# Design review: an antibody Fv against cytochrome b-c1 complex subunit 7

The target was cytochrome b-c1 complex subunit 7.

Target sequence: MAYLIPRILSQRSETAARQLFKMNGYNRYGFYHDDLIGGYNNTINPTVAEAYRRLLIDKPEEHDQRVYRALRASQLKIRKEILPEDQWTTYEEDMTKGRYLQPYLRQIEEEEREKARFAVEE

Starting Fv, numbered sequentially along each chain: VH: EVQLVESGGGLVQPGGSLRLSCAASGFTLDYYSMTWVRQAPGKGLEWVSYIRGSSSTTYYADSVKGRFTISRDNSKNTLYLQMNSLRAEDTAVYYCARPHFIGVISGLGVWGQGTLVTVSS VL: DIQMTQSPSSLSASVGDRVTITCQASQDIRNSLNWYQQKPGKAPKLLIYDASFLHTGVPSRFSGSGSGTDFTFTISSLQPEDIATYYCQQTYSPPRTFGQGTKVEIK

Structure prediction before any mutation:
Amino acid sequence: MAYLIPRILSQRSETAARQLFKMNGYNRYGFYHDDLIGGYNNTINPTVAEAYRRLLIDKPEEHDQRVYRALRASQLKIRKEILPEDQWTTYEEDMTKGRYLQPYLRQIEEEEREKARFAVEE
Amino acid sequence: EVQLVESGGGLVQPGGSLRLSCAASGFTLDYYSMTWVRQAPGKGLEWVSYIRGSSSTTYYADSVKGRFTISRDNSKNTLYLQMNSLRAEDTAVYYCARPHFIGVISGLGVWGQGTLVTVSS
Amino acid sequence: DIQMTQSPSSLSASVGDRVTITCQASQDIRNSLNWYQQKPGKAPKLLIYDASFLHTGVPSRFSGSGSGTDFTFTISSLQPEDIATYYCQQTYSPPRTFGQGTKVEIK
């Protein structure tokens, strides 16, 4: 079932995906991809806000880890610095642990699709 | 409960080899950067090696580089330290340790009880 | 390699005293410094990470401060159970070196 490839990013070669990861630069601050979805500017997106609410209830330890990553990045930005290279987020970490919000986003999207389908059937 | 349990220590002659094991329970080893720290009798703590979570990147203290190899087997949830060409100055209690946070290397929040390695004629 | 120098090597103090231990790095390590407590015959225990953050479950009488090269660890009111050796550790770059330790004893 090779044609069941997840989303646009995964349709690219592994080499291209790694290059995009390196070009983004957020890994040098120790961020995961999904940390940036939930940034300050995204707190008004109701889907993202609900995803964070579910995460906090399900996995409070991961909430604490996210808070710590944000705090550390703040300190780096104040000092105009990046982490030492051996502490950068790796591509492998980001593609696994760094996608921690995606299950919740998929749940909510499916629920909203069902609600929209039900409302149209009037 | 989160635990680390070291084993494999013992008495070995100079030039010999020994493999230490660190069994992890209550968490998945492969996401954490794992560290070996040793302490010679009556002495302070000495950082030995670490292995990066979710990758194969390894680092070593100069005193052990080329002689010791850190590795892990994620299917057994176990960290290893292969020690070759052992010397008397390698005599120590060896601890494995885990950081408190995934994806952050600092703050070794979980430690094993240690296993004693004695290198003596 | 980054050298970590602790001071003093040992100290004696009375219950209730304020105890201060310093740690000096041979180069700028930002805030990448941890403090550990080790009681005789036991594994070390993390107290403070990233210079000033208290690890979960650690009593509030313990604190840390500093950045760059000069760091301070303080016990605001020494208790009998605080008899231990204390270590700083830099985590800015491998090798992640420890200080030589400070023994704290009760008079």

All structures and binding effects were predicted from modelled interfaces, not measured.

## Round 1: heavy G53L, heavy I105S and light F53Y

The variant with heavy G53L, heavy I105S and light F53Y was predicted to bind more strongly than the starting Fv, and became the parent sequence. In CDR-H2, heavy L53 rested against target E93, where glycine had made no lasting contact. Heavy S105 gave up the isoleucine's packing on target Q87, and light Y53 remained peripheral.

The pose shifted, adding a salt bridge from heavy D30 to target K97 and a hydrogen bond from heavy Y31 to target E62, and separating the like charges of light R30 and target R79. No single replacement could be credited.

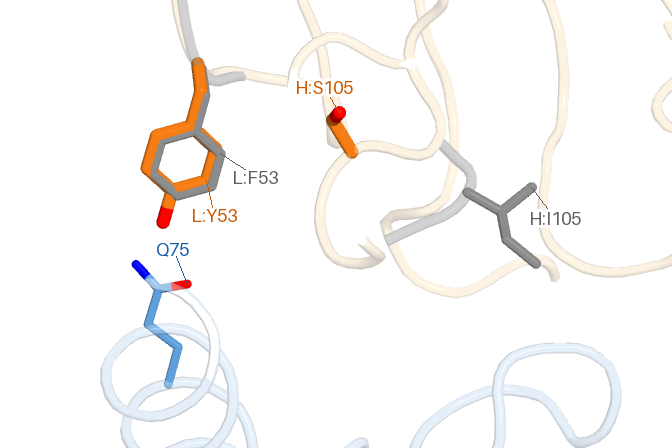
Heavy I105S and light F53Y with target Q75, the old binder laid onto the new pose, showing old side chains in gray, new ones in orange and target residues in blue. Throughout, dashed lines are the polar contacts of just the one model drawn; the text counts only contacts that most of the models share.

## Round 2: light R30Y

As a result of light R30Y, predicted affinity fell sharply. This CDR-L1 arginine had lain against target E81 and hydrogen-bonded to the backbone of target I82. The variant could not be placed reliably, leaving its contacts unknown. A flexible, positive side chain probably suited this acidic spot better than a neutral ring.

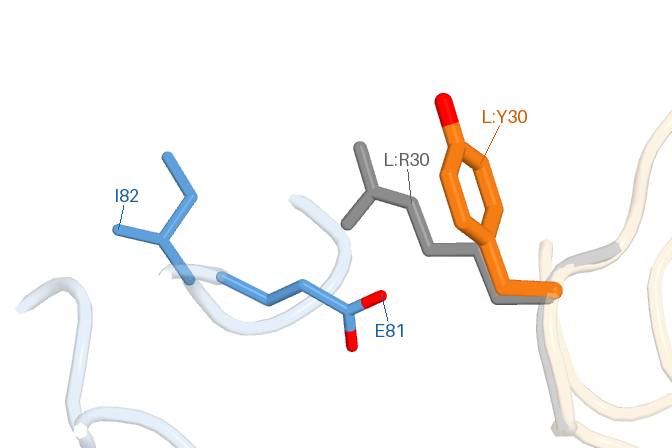
Light R30Y laid onto the parent pose, with target E81 and I82.

## Round 3: heavy Y50F, light S32N and light Y92K

Relative to the parent sequence, heavy Y50F, light S32N and light Y92K left the modelled association about the same, and were not kept. Light N32 settled against target P84 as light K92 largely surrendered the tyrosine's contact there, so the two may have offset each other. Heavy position 50 only grazed target D86 with either ring.

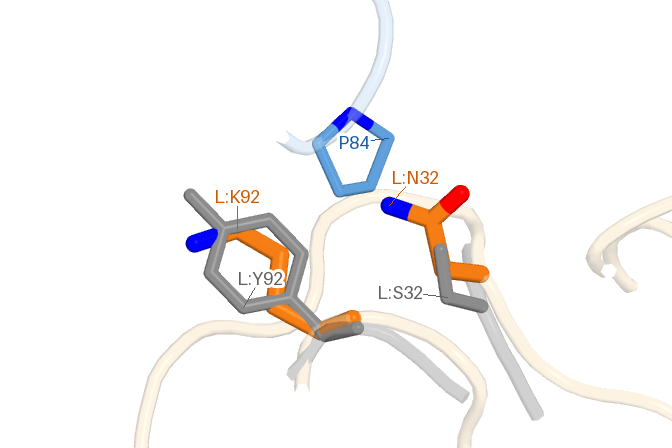
Light Y92K and light S32N with target P84.

## Round 4: light R96M

The light R96M variant was predicted to bind far less strongly than the parent sequence. The CDR-L3 arginine had formed a salt bridge with target D86, and no dependable pose emerged with methionine. Methionine is also long and flexible, which suggested that the missing charge was what mattered.

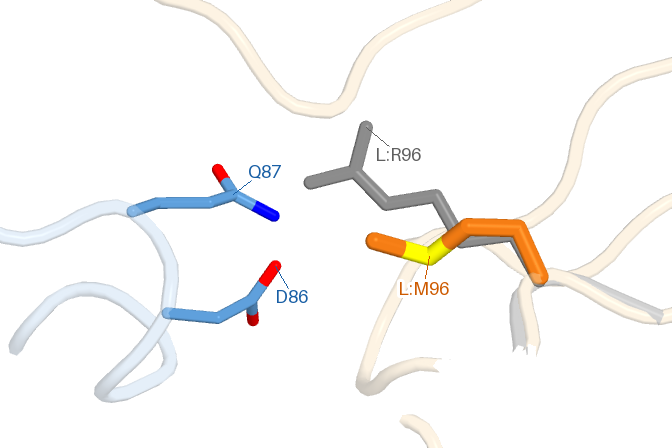
Light R96M laid onto the parent pose, with target D86 and Q87.

## Round 5: heavy I102P

With heavy I102P, computed affinity increased, and the replacement joined the parent sequence. The CDR-H3 isoleucine had only brushed target Y68, whereas proline fitted against both Q65 and Y68 on the target helix. Its compact ring may have matched that surface while restraining the loop. Heavy S54 also gained packing and a backbone hydrogen bond with target E93, and heavy V104 moved from target R72 to Q87.

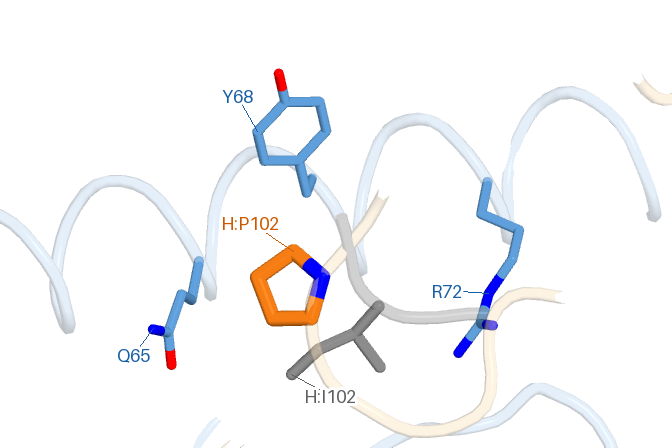
Heavy I102P with target Q65, Y68 and R72.

## Round 6: heavy D30R, heavy Y32R and light Y92F

Relative to the parent sequence, heavy D30R, heavy Y32R and light Y92F greatly weakened the predicted association. Heavy D30 had paired with target K97, heavy Y32 had skimmed target E61, and light Y92 had leaned on target P84. The variant had no trustworthy pose. Reversing the charge opposite target K97 was a plausible cause, but was never tested alone.

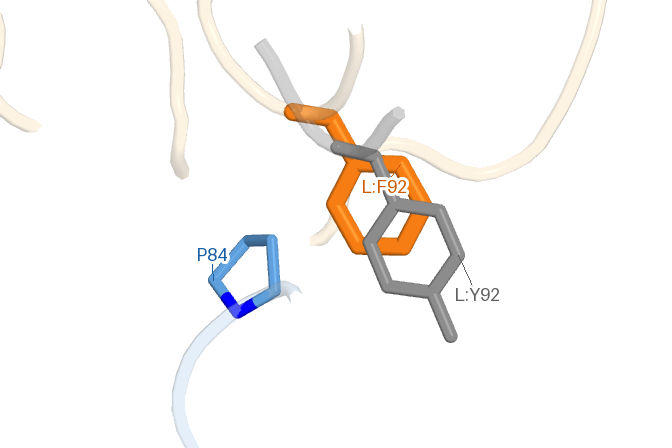
Light Y92F with target P84.

## Round 7: heavy Y50M

In the models, the heavy Y50M variant seemed to bind less strongly than the parent sequence. By now this CDR-H2 tyrosine hydrogen-bonded to both the backbone and side chain of target D86, while methionine found no consistent partner. Heavy Y59 also lost target D86, and heavy S54 lost target E93. Since phenylalanine had been tolerated among the round 3 replacements, the ring may have mattered apart from its hydroxyl.

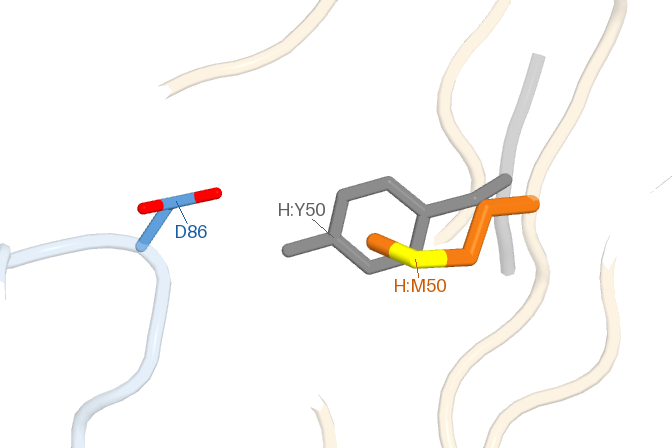
Heavy Y50M with target D86.

## Round 8: heavy Y50W, R52E and V104I

As a result of heavy Y50W, R52E and V104I, expected affinity dropped steeply. Heavy R52 had hydrogen-bonded to the backbone of target D86 and W88 and formed a salt bridge with target E93. Glutamate could not donate those bonds and would probably repel the acidic patch. The larger tryptophan and isoleucine might also have crowded target D86 and Q87. With three replacements and no reliable pose, the cause stayed unresolved.

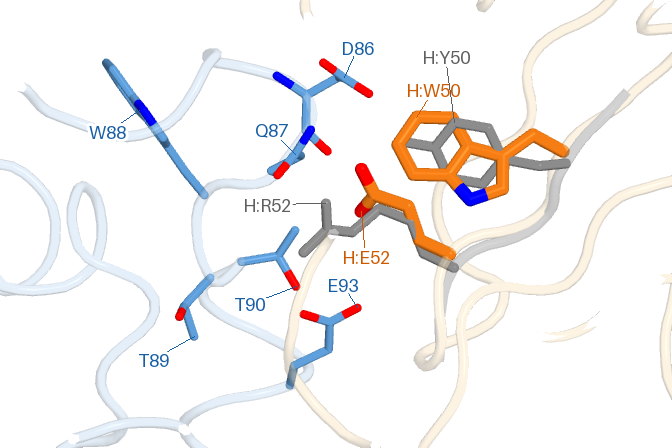
Heavy R52E and Y50W laid onto the parent pose, with target D86 through T90 and E93.

## Round 9: heavy Y32Q

Compared with the parent sequence, heavy Y32Q weakened the modelled association. The CDR-H1 glutamine hydrogen-bonded to target E61, which tyrosine had scarcely reached. Heavy R98 also paired with target E61, and light Y53 bonded to target Q75. Meanwhile, hydrogen bonds from heavy Y31 to target E62 and heavy S54 to target E93 disappeared. This mixed exchange did not clearly explain the decline.

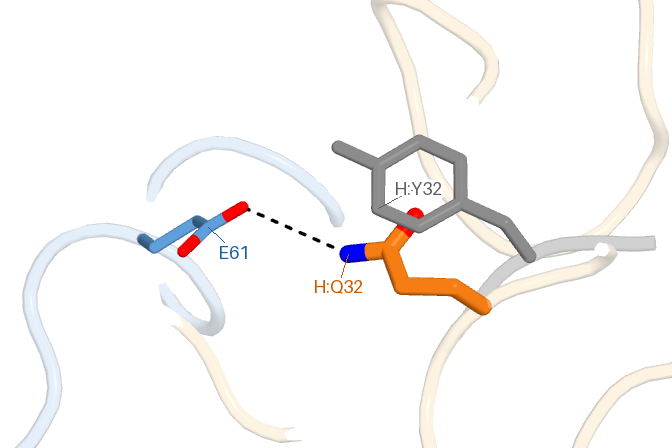
Heavy Y32Q with target E61.

## Round 10: light Y53L

The light Y53L variant was expected to bind about as strongly as the parent sequence, which kept its tyrosine. That CDR-L2 ring had made only glancing contact with target Q75 and R79, and leucine made none that persisted. The position apparently contributed little at this stage. Heavy S54 again lost its backbone bond to target E93, here without evident cost.

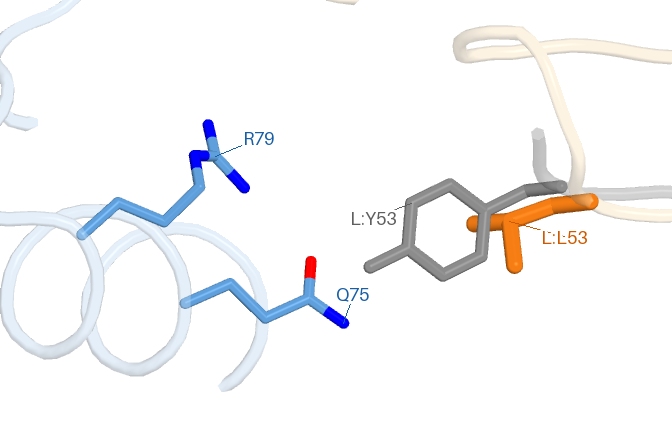
Light Y53L with target Q75 and R79.

## Round 11: light N31Y

As a result of light N31Y, predicted affinity rose substantially, and the variant became the parent sequence. Asparagine had hardly reached target R79 and E81 from CDR-L1, whereas tyrosine packed against both. Its broad ring probably offered a surface for the methylene stretches of those charged side chains.

Heavy F101 also gained packing with target L71 and R72, and light framework Y49 hydrogen-bonded to target Q75. Heavy S54 lost its backbone bond to target E93, and heavy Y59 its contact with target D86.

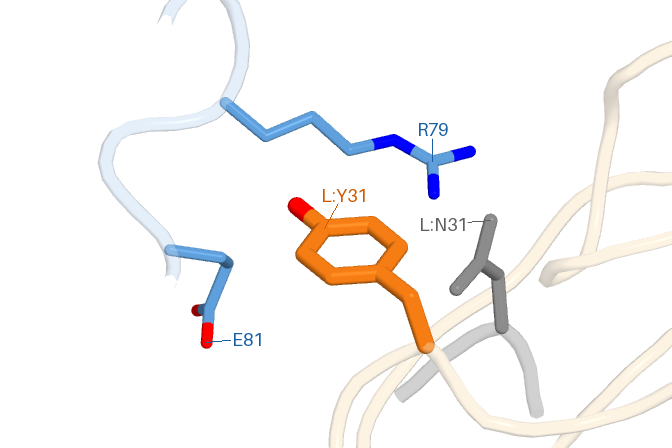
Light N31Y with target R79 and E81.

## Round 12: heavy R52K

Relative to the parent sequence, heavy R52K weakened the computed association. Lysine preserved the hydrogen bonds to the backbone of target D86 and W88 but lost the salt bridge to target E93. Arginine's longer, forked side chain seemed better able to reach all three. Light Y92 also left target P84, and new contacts from heavy S105 to target R72 and light R30 to target E81 evidently did not compensate.

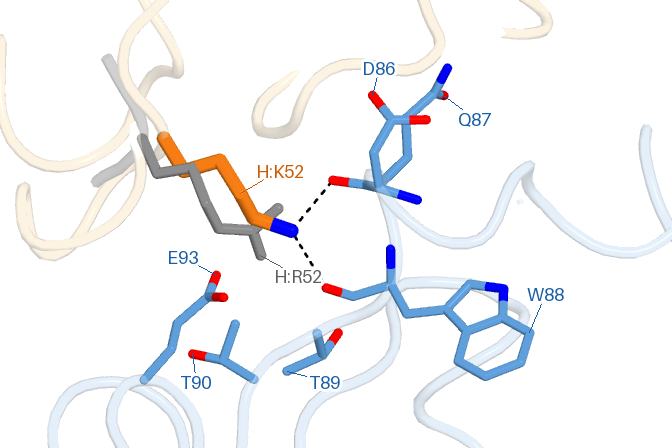
Heavy R52K with target D86 through T90 and E93.

## Round 13: heavy F27L, heavy S54L and light S52D

The variant with heavy F27L, heavy S54L and light S52D was predicted to bind about as strongly as the parent sequence, and was set aside. Heavy L54 packed against target E92 and E93, where serine had only grazed the latter. Light D52 turned a hydrogen bond with target R79 into a salt bridge, and heavy position 27 stayed at the fringe of target E61. The cost of displacing water from these charged groups may have cancelled any gain.

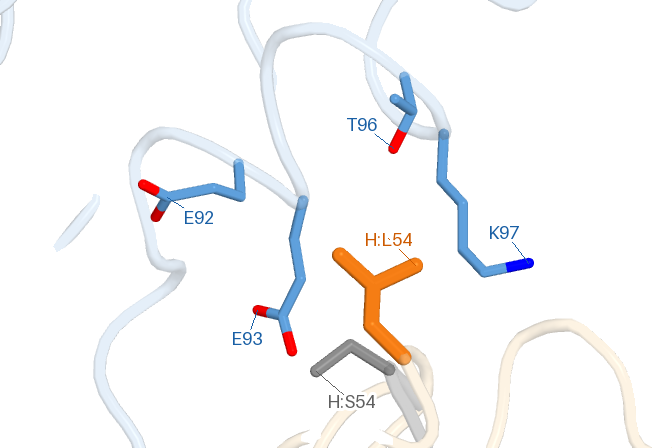
Heavy S54L with target E92, E93, T96 and K97.

## Round 14: heavy L29F

After heavy L29F, modelled affinity held, and the parent sequence was retained. Neither side chain steadily engaged the target from this CDR-H1 position. Neighbouring heavy T28 gained contacts with target E61 and Q65, and heavy D30 a backbone bond to target K97, while light Y92 lost target P84. The effects appeared indirect and roughly balanced.

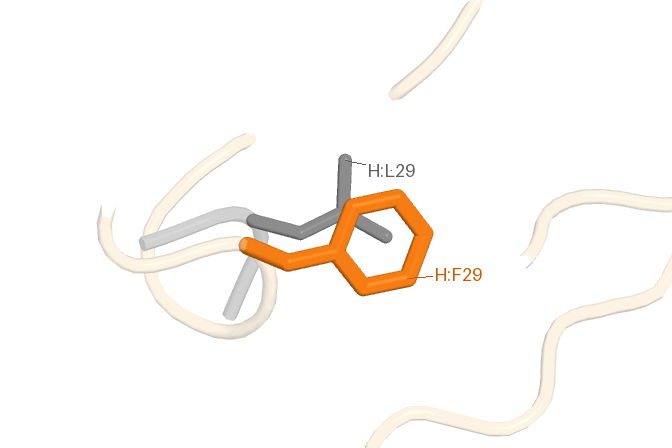
Heavy L29F, with no target residue close enough to draw.

## Round 15: heavy Y32N

Relative to the parent sequence, heavy Y32N did not appreciably alter the predicted association, and was not adopted. Asparagine dropped the tyrosine's faint contacts with target E61 and Q65. Among several changes elsewhere, heavy Y31 gained packing with target E61 and heavy Y50 lost its hydrogen bond to target D86. The contacts did not reveal why asparagine was tolerated when glutamine, in an earlier parent, was not.

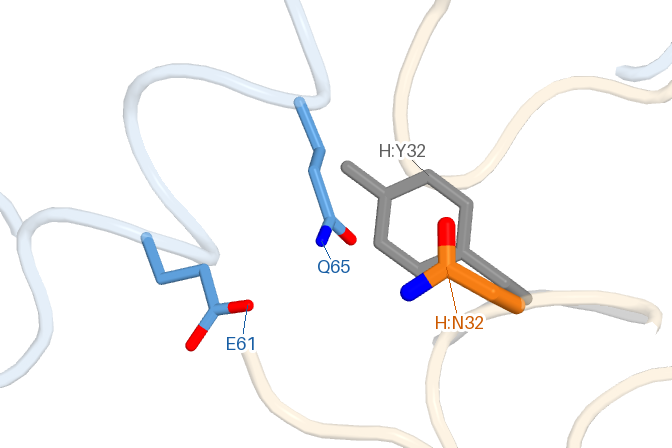
Heavy Y32N with target E61 and Q65.

## The final design and what the predictions favored

The best design came from round 11 and was predicted to bind far more strongly than the start, with a confidently modelled interface. It carried heavy G53L, I102P and I105S, and light N31Y and F53Y.

Final sequence: VH: EVQLVESGGGLVQPGGSLRLSCAASGFTLDYYSMTWVRQAPGKGLEWVSYIRLSSSTTYYADSVKGRFTISRDNSKNTLYLQMNSLRAEDTAVYYCARPHFPGVSSGLGVWGQGTLVTVSS VL: DIQMTQSPSSLSASVGDRVTITCQASQDIRYSLNWYQQKPGKAPKLLIYDASYLHTGVPSRFSGSGSGTDFTFTISSLQPEDIATYYCQQTYSPPRTFGQGTKVEIK

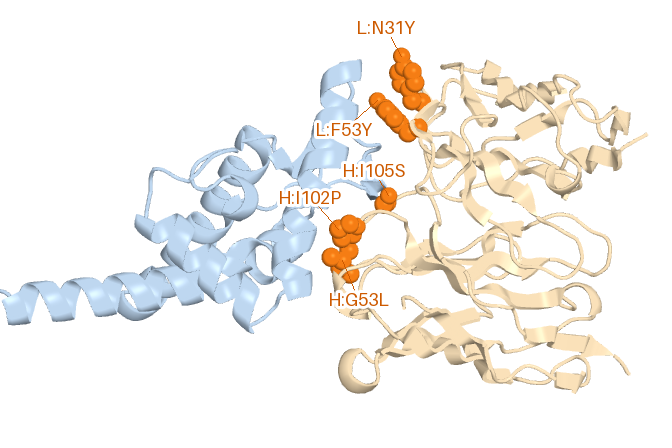
The whole final complex, with the target pale blue, the binder pale orange and side chains that differ from the start as orange spheres.

The predictions favored arginines facing the target's acidic residues: light R30 at E81, light R96 at D86, and heavy R52 at E93 and the backbone of D86 and W88. Each fared worse when replaced alone, even by lysine at heavy position 52. They also favored tyrosine, or possibly phenylalanine, at heavy position 50 beside target D86. An acid at heavy position 30 and leucine at heavy position 53, both near target K97, were supported only by combined replacements.

The individually demonstrated gains came where a marginal contact became close packing: proline at heavy position 102 against target Q65 and Y68, and tyrosine at light position 31 against target R79 and E81. Heavy F101, never varied, covered target Y68, L71 and R72.

Overall, the predictions argued against removing the arginines, putting methionine at heavy position 50 or, less directly, facing like charges toward each other. Extra polar contacts from heavy Q32 or light D52 brought no predicted benefit in the variants that carried them.